Scientist: The target is an ArsR family transcriptional regulator from Candidatus Micrarchaeota. Its site spans helices, strands and loops, and the binder is an 84-residue helical minibinder.

Target sequence: MGRQANNQGEHKWRHLRVLVKPQNQAIIHLLSDGKPRMPVEICRELKEFPKATLYIAMRELVMKKILIPKIIVEKGKKRKTLTDILGYTLDPDVSELIKLLNEADKLAENISMR

Starting binder: MTYEEKAEKLLEASEKLFKKFDDDEKFDDEMADEVFSGVTIFVLAIISNEDFDKDSLFKDLIDLAEEALKLLNDVDDFDLKEFQ

Predicted structure:
Amino acid sequence: MGRQANNQGEHKWRHLRVLVKPQNQAIIHLLSDGKPRMPVEICRELKEFPKATLYIAMRELVMKKILIPKIIVEKGKKRKTLTDILGYTLDPDVSELIKLLNEADKLAENISMR
Amino acid sequence: MTYEEKAEKLLEASEKLFKKFDDDEKFDDEMADEVFSGVTIFVLAIISNEDFDKDSLFKDLIDLAEEALKLLNDVDDFDLKEFQ
């Protein structure tokens, strides 16, 4: 029987698992320049991944609030609508999170190379 | 059908649709973007307490992505009439 395989719902680091997937890292790296992109633009720049993989990844990243829709509402408009979306960007706090993860990864690599 | 149930079905149907991109290119990129953004924003409006009018967003989704939603009707276990 697998040791506590189903016990991981509240596991430490669970919110970081999405960030280790290669397609998610590629999307995050691309969006680090701060330029909003629509999914088609992301797919054009990341041709090493199938479109299905990227759309599913982008869906996951938005649901985790790592990507956010950039919406510009015309002056005087009371509510946001779907036609106001310019593209998707990184949540501002993700840049700091990525910096911390890169530092941790380097430390782990140094430990491993001893 | 509740908005939560509509959102759940839209998530499932849109994921099935995205998986077909590599096998069948009858979706163009613009249609894929409309499905992605419409479903995603509708779901976020339901789970976040942001300043969205869920009825208006659902109507906008239907109006803006009508052709894409008809293709979702061709996906298993999805019937557009149930949403109206």
């Amino acid at each position: 029987m697998g040791r506590q395989a189903n016990n991981q719902g509240e596991h430490k680091w669970r919110h970081l698992r999405v960030l280790v997937k290669p397609q998610n890292q590629a999307i995050i790296h691309l969006l680090s320049d701060g330029k909003p992109r629509m999914p088609v633009e992301i797919c054009r720049e990341l041709k090493e991944f199938p479109k299905a993989t990227l759309y599913i990844a982008m869906r996951e990243l938005v649901m985790k609030k790592i990507l956010i829709p950039k919406i510009i509402v015309e002056k005087g408009k009371k509510r946001k609508t779907l036609t106001d979306i310019l593209g998707y960007t990184l949540d501002p706090d993700v840049s700091e999170l990525i910096k911390l993860l890169n530092e941790a990864d380097k430390l782990a690599e140094n430990i491993s190379m001893r | 059908m509740t908005y939560e149930e509509k959102a759940e079905k839209l998530l499932e149907a849109s994921e099935k649709l995205f998986k077909k991109f590599d096998d069948d290119e009858k979706f163009d990129d613009e249609m894929a973007d409309e499905v992605f953004s419409g479903v995603t924003i509708f779901v976020l409006a339901i789970i976040s307490n942001e300043d969205f009018d869920k009825d208006s967003l659902f109507k906008d989704l239907i109006d803006l992505a009508e052709e894409a939603l008809k293709l979702l009707n061709d996906v298993d276990d999805f019937d557009l009439k149930e949403f109206q």

Colleague: Every structure and binding outcome here comes from computation rather than experiment. Each step edits the binder and is compared with the reference, the best design so far.

Scientist: Is p.Glu15Ile with p.Leu61Arg and p.Leu64Ile a gain-of-affinity combination?

Colleague: No, it sharply reduces predicted affinity. In the reference, Glu15 on binder helix 1 rests against target Ile56, while Leu64 on helix 3 meets target Leu82 and Leu61 grazes it. The edited binder cannot be placed reliably, so no single edit can be blamed.

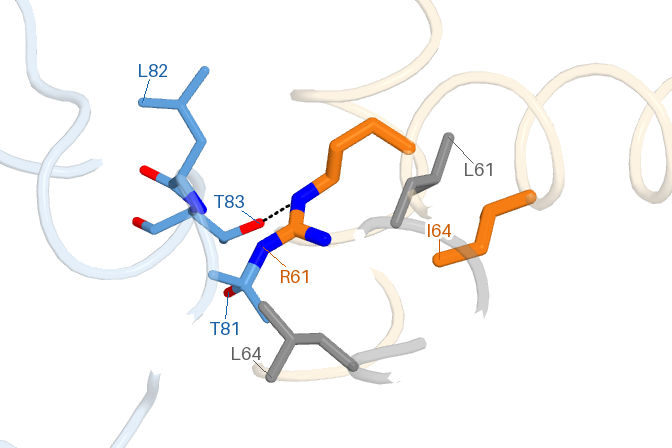
Edits p.Leu61Arg and p.Leu64Ile near target Leu82, with old side chains gray, new ones orange and target residues blue. The close-ups each come from a single predicted structure, whose polar contacts are dashed; the text follows the consensus of the predictions, so the two can differ.

Scientist: Does p.Leu11Asp with p.Glu15Met and p.Val43Phe raise, lower or preserve binding?

Colleague: It lowers predicted binding greatly. Binder Leu11, Glu15 and Val43 originally touch target Arg59, Ile56 and Met63, respectively. Charge at position 11 or bulk at 43 may disturb that packing, but no dependable complex emerges to show it.

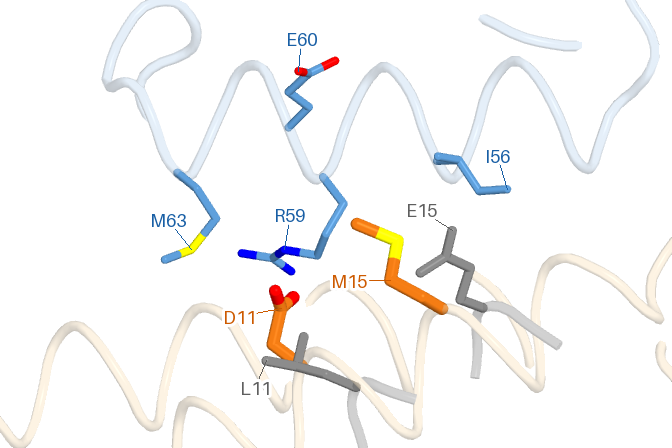
Edits p.Glu15Met and p.Leu11Asp near target Ile56, Arg59 and Met63.

Scientist: Before I put p.Ser37Asn with p.Val43Glu on the order sheet, does the pair hurt binding?

Colleague: No, it is actually predicted to help, and both edits enter the reference. On binder helix 2, Asn37 keeps serine's hydrogen bond to target Tyr88 and adds packing against that ring and Ile85. Glu43 gives up valine's contact with target Met63, which binder Leu11 picks up. The larger amide plausibly fills its space better, though neither edit is isolated.

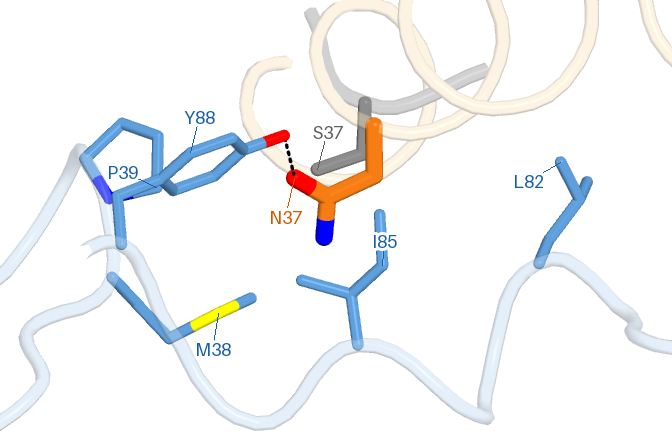
Edit p.Ser37Asn near target Ile85 and Tyr88.

Scientist: Does p.Phe18Tyr with p.Phe36Leu bring a gain in affinity?

Colleague: No, modelled affinity falls steeply, with no trustworthy binding arrangement. Binder Phe18 leans on target Tyr55, and Phe36 nestles among target Pro39, Tyr55, Met58, Arg59, Val62 and Tyr88. Leucine may fit that largely hydrophobic hollow poorly, but both side chains change together.

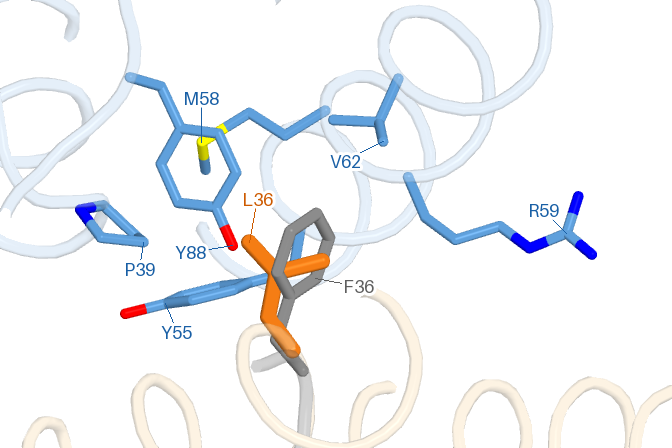
Edit p.Phe36Leu among target Pro39, Tyr55, Met58 and Tyr88.

Scientist: Tell me whether p.Asn37Ile, p.Thr40Gln and p.Asp51Tyr together raise, lower or preserve binding.

Colleague: They lower it severely in the prediction, leaving the binder's placement uncertain. Binder Asn37 and Thr40 both hydrogen-bond to target Tyr88, and Thr40 also to Arg59, while loop residue Asp51 only skims the target. Isoleucine's side chain cannot hydrogen-bond, which may contribute.

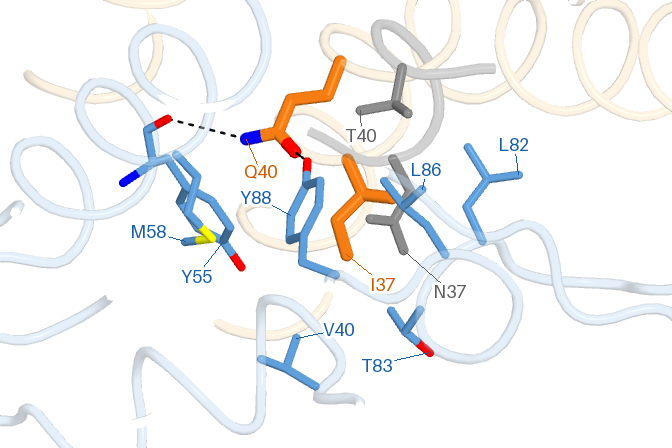
Edits p.Asn37Ile and p.Thr40Gln near target Leu86 and Tyr88.

Scientist: Before I order p.Leu11Val with p.Ile47Glu, would binding suffer?

Colleague: No, predicted binding improves, and both edits carry forward. Binder Val11 still touches target Arg59 but lets go of Met63. Where Ile47 has no lasting partner, Glu47 forms a salt bridge with target Lys65. That charge pairing is a plausible contributor, although binder Phe27 also settles against target Lys51 and Tyr55.

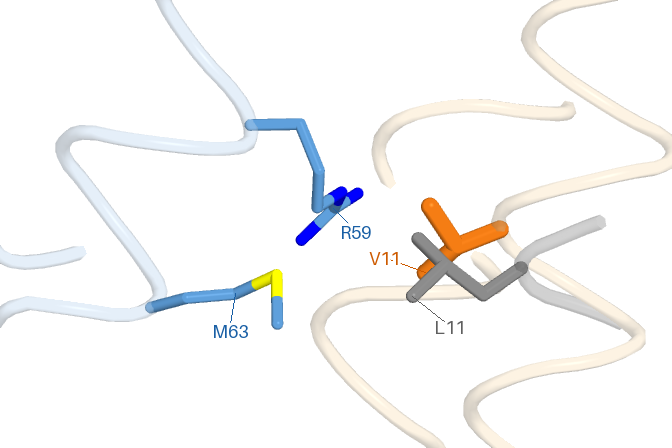
Edit p.Leu11Val beside target Arg59 and Met63.

Scientist: Is p.Phe18His with p.Phe27Leu a gain-of-affinity pair?

Colleague: No, expected affinity drops sharply. The two binder rings share target Tyr55, with Phe18 also touching Ala52 and Phe27 touching Lys51. A polar histidine and a smaller leucine may cover this patch poorly, though the new complex is too uncertain to inspect.

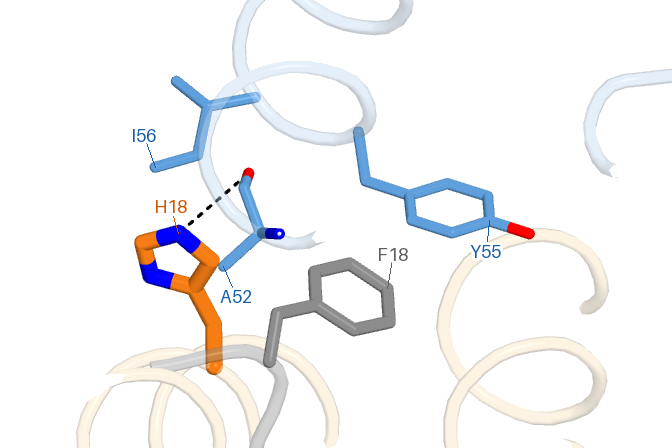
Edit p.Phe18His near target Ala52, Tyr55 and Ile56.

Scientist: Do p.Asp33Gln, p.Thr40Val and p.Ile41Met raise, lower or preserve binding?

Colleague: They raise predicted binding, and all three join the reference. Binder Gln33 keeps aspartate's hydrogen bond to the target Val40 backbone, while binder Val40 gives up threonine's hydrogen bonds. Met41 trades target Ile85 for Thr83, Asp84 and Leu86, and binder Glu34 gains a hydrogen bond to the target Leu82 backbone. A better hold on that loop may outweigh the losses.

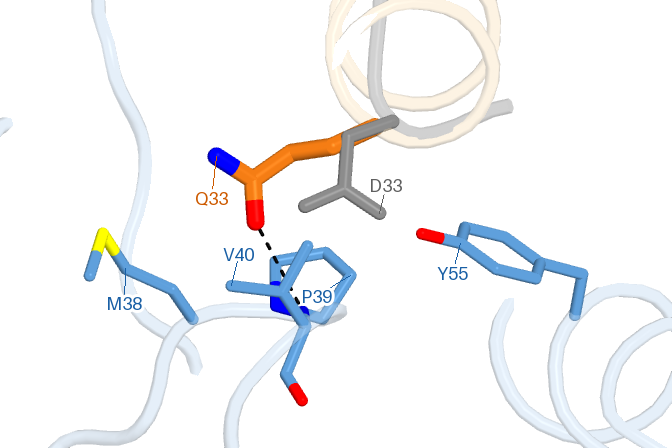
Edit p.Asp33Gln near target Pro39, Val40 and Tyr55.

Scientist: Before p.Glu34Leu and p.Asp60Asn go on the order sheet, do they hurt?

Colleague: Yes, modelled binding suffers. Binder Leu34 still touches target Leu82 but cannot make glutamate's hydrogen bond to its backbone, and Asn60 loses aspartate's contact with the same residue. Binder Met41 also leaves target Thr83 and Leu86, suggesting a looser hold on the loop.

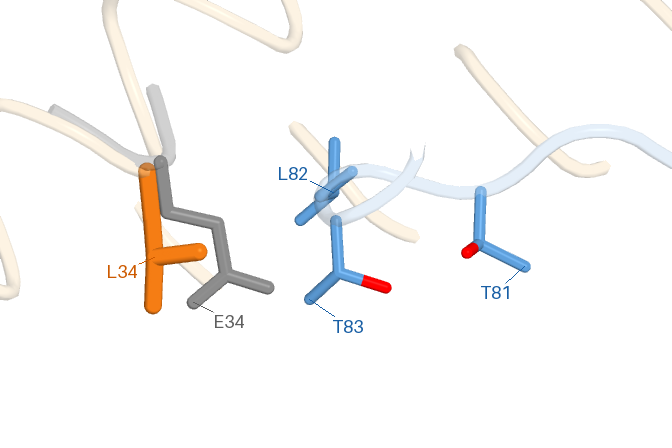
Edit p.Glu34Leu beside target Thr81, Leu82 and Thr83.

Scientist: Does p.Glu34Leu gain affinity when paired with p.Leu57Lys?

Colleague: No, computed affinity is much lower. Binder Leu34 touches target Thr83 in place of glutamate's Thr81 and Leu82 contacts, again without the hydrogen bond. Lys57 loses leucine's faint contact with that loop, and its charge might also disturb the binder's own packing.

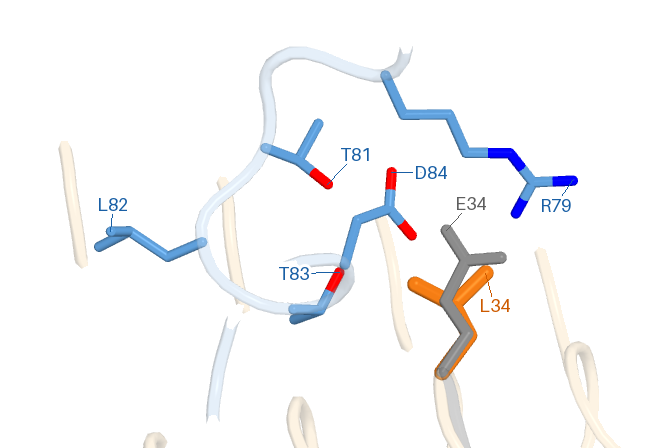
Edit p.Glu34Leu near target Thr81, Leu82, Thr83 and Asp84.

Scientist: Is binding raised, lowered or preserved by p.Phe18Ala, p.Met41Phe and p.Glu43Asp?

Colleague: It is predicted to be far lower. Binder Ala18 cannot reach target Tyr55, and Phe27 loses it too. Asp43 keeps the salt bridge that Glu43 now makes with target Arg59 but loses Met63. Phe41 shifts onto target Ile71, Lys80 to Leu82, and Ile85, yet that broad contact apparently fails to compensate.

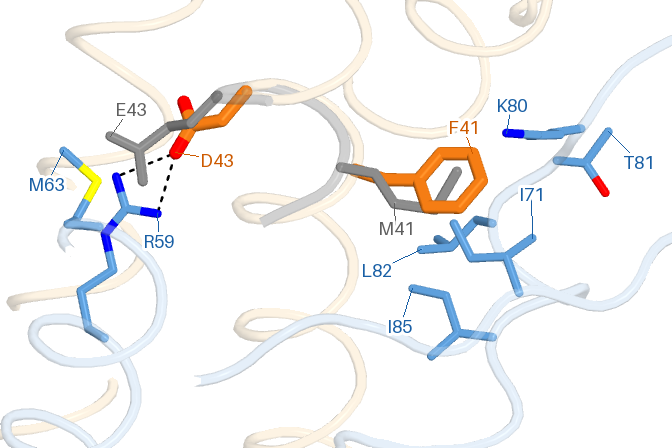
Edits p.Met41Phe and p.Glu43Asp near target Arg59, Met63, Ile71 and Leu82.

Scientist: If I order p.Phe18Tyr with p.Met41Val, does that hurt binding?

Colleague: No, the prediction is essentially neutral, so the reference stays. Binder Tyr18 preserves the ring's contacts with target Ala52 and Tyr55, while Val41 retains only target Thr83. This suggests p.Phe36Leu is the likelier cause of the loss in the earlier Tyr18 step, although the background differs.

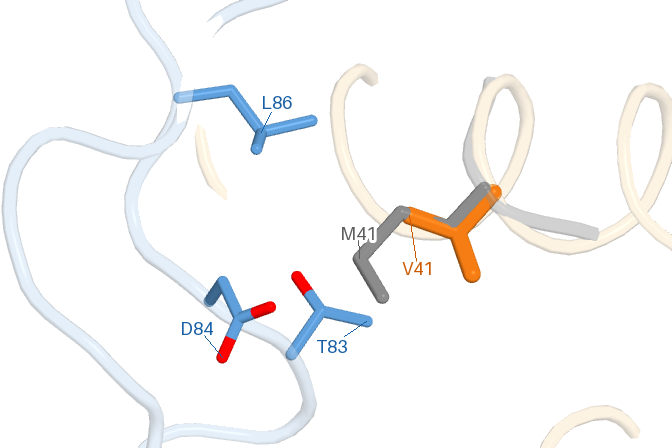
Edit p.Met41Val beside target Thr83, Asp84 and Leu86.

Scientist: Is p.Glu34Leu with p.Phe36Ala a gain-of-affinity combination?

Colleague: No, it reduces predicted affinity. Of phenylalanine's partners, binder Ala36 keeps only target Tyr55, and Leu34 merely brushes target Leu82, without the hydrogen bond. Emptying the hollow probably costs something, but other steps with Leu34 also lose, so alanine's share is unclear.

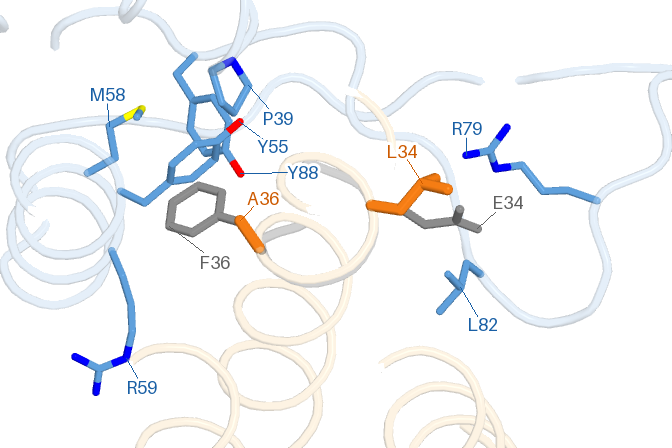
Edits p.Phe36Ala and p.Glu34Leu near target Tyr55, Met58, Leu82 and Tyr88.

Scientist: Do p.Val11Glu and p.Asp22Tyr raise, lower or preserve binding?

Colleague: They lower modelled binding greatly. Binder Glu11 hardly meets target Arg59, where valine packs, and Tyr22 loses aspartate's hydrogen bond to the target Ala52 backbone. The binder shifts, with its Glu15 leaving target Ile56, so the original residues may help seat helix 1.

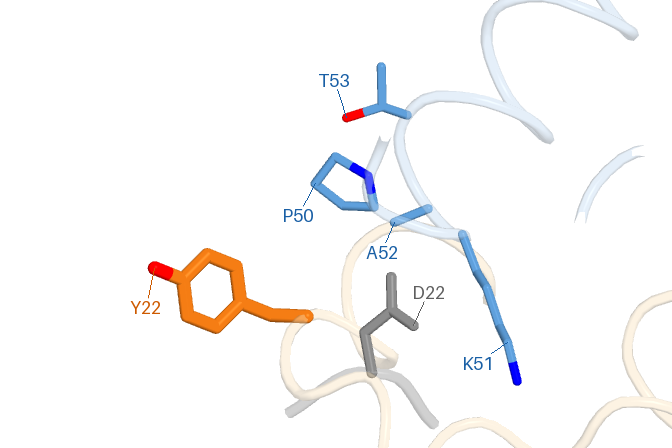
Edit p.Asp22Tyr near target Lys51, Ala52 and Thr53.

Scientist: Before I order p.Asp29Asn with p.Gln33Leu, tell me: does it hurt binding?

Colleague: Yes, predicted binding suffers badly. Binder Asn29 turns a salt bridge with target Lys51 into a hydrogen bond. Leu33 still lies against target Pro39 and Val40 but loses the hydrogen bonds to Val40 and Tyr55. Packing alone seems insufficient here, though binder Glu34 also loses target Leu82.

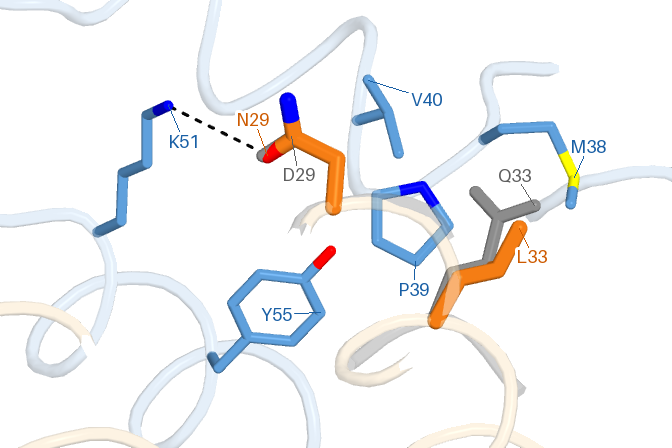
Edits p.Gln33Leu and p.Asp29Asn near target Val40, Lys51 and Tyr55.

Scientist: Does affinity gain from p.Phe27Met with p.Leu64Ala?

Colleague: No, computed affinity falls. Binder Met27 keeps target Lys51 but loses Tyr55, which may prefer a flat aromatic partner. Binder position 64 only grazes target Leu82 either way, so any effect there is probably indirect.

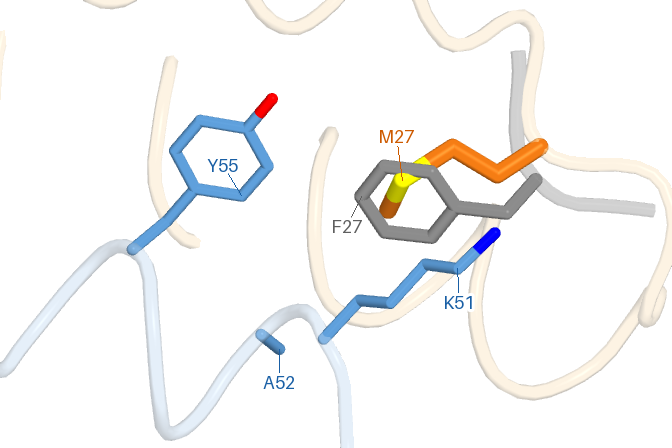
Edit p.Phe27Met beside target Lys51, Ala52 and Tyr55.

Scientist: Does p.Lys19Met with p.Phe27Tyr raise, lower or preserve binding?

Colleague: It lowers predicted binding. The local contacts don't explain why: binder Tyr27 keeps target Lys51 and Tyr55, and position 19 remains marginal. Farther away, binder Glu34 loses its hold on target Leu82, which may matter.

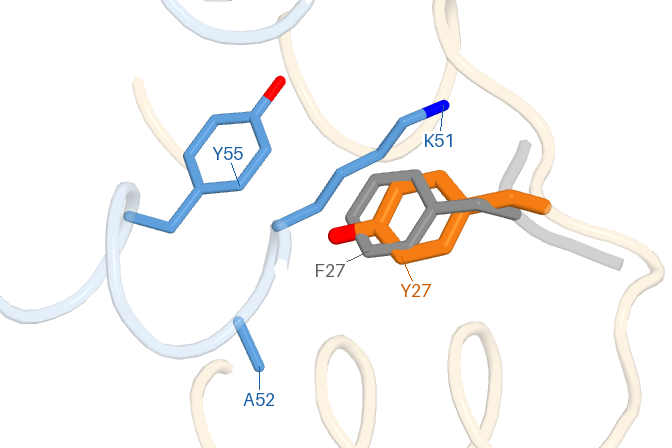
Edit p.Phe27Tyr beside target Lys51, Ala52 and Tyr55.

Scientist: Which design comes out best overall?

Colleague: The one carrying p.Leu11Val, p.Asp33Gln, p.Ser37Asn, p.Thr40Val, p.Ile41Met, p.Val43Glu and p.Ile47Glu. It is predicted to bind far better than the start, with a confidently modelled interface.

Final binder: MTYEEKAEKLVEASEKLFKKFDDDEKFDDEMAQEVFNGVVMFELAIESNEDFDKDSLFKDLIDLAEEALKLLNDVDDFDLKEFQ

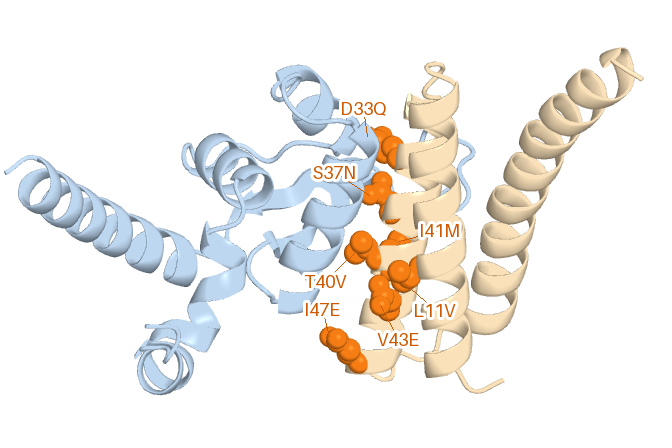
The final complex, with the target pale blue, the binder pale orange and side chains that differ from the start as orange spheres.

Scientist: So what does this target want from a binder?

Colleague: The predictions favor aromatic rings around target Tyr55: phenylalanine at binder positions 27 and 36, and phenylalanine or tyrosine at 18. Around these they favor hydrogen bonds, from binder Asp22, Gln33 and Glu34 to the target backbone and from Asn37 to target Tyr88. Acidic binder residues at 29, 43 and 47 pair with target Lys51, Arg59 and Lys65, respectively. Valine suits binder position 11, and methionine or valine suits 41.

Because the edits come in groups, these preferences are inferences. The predictions disfavor designs that remove those rings, put an acid at binder position 11, or replace the hydrogen-bonding side chains at 33, 34 and 37 with purely hydrophobic ones.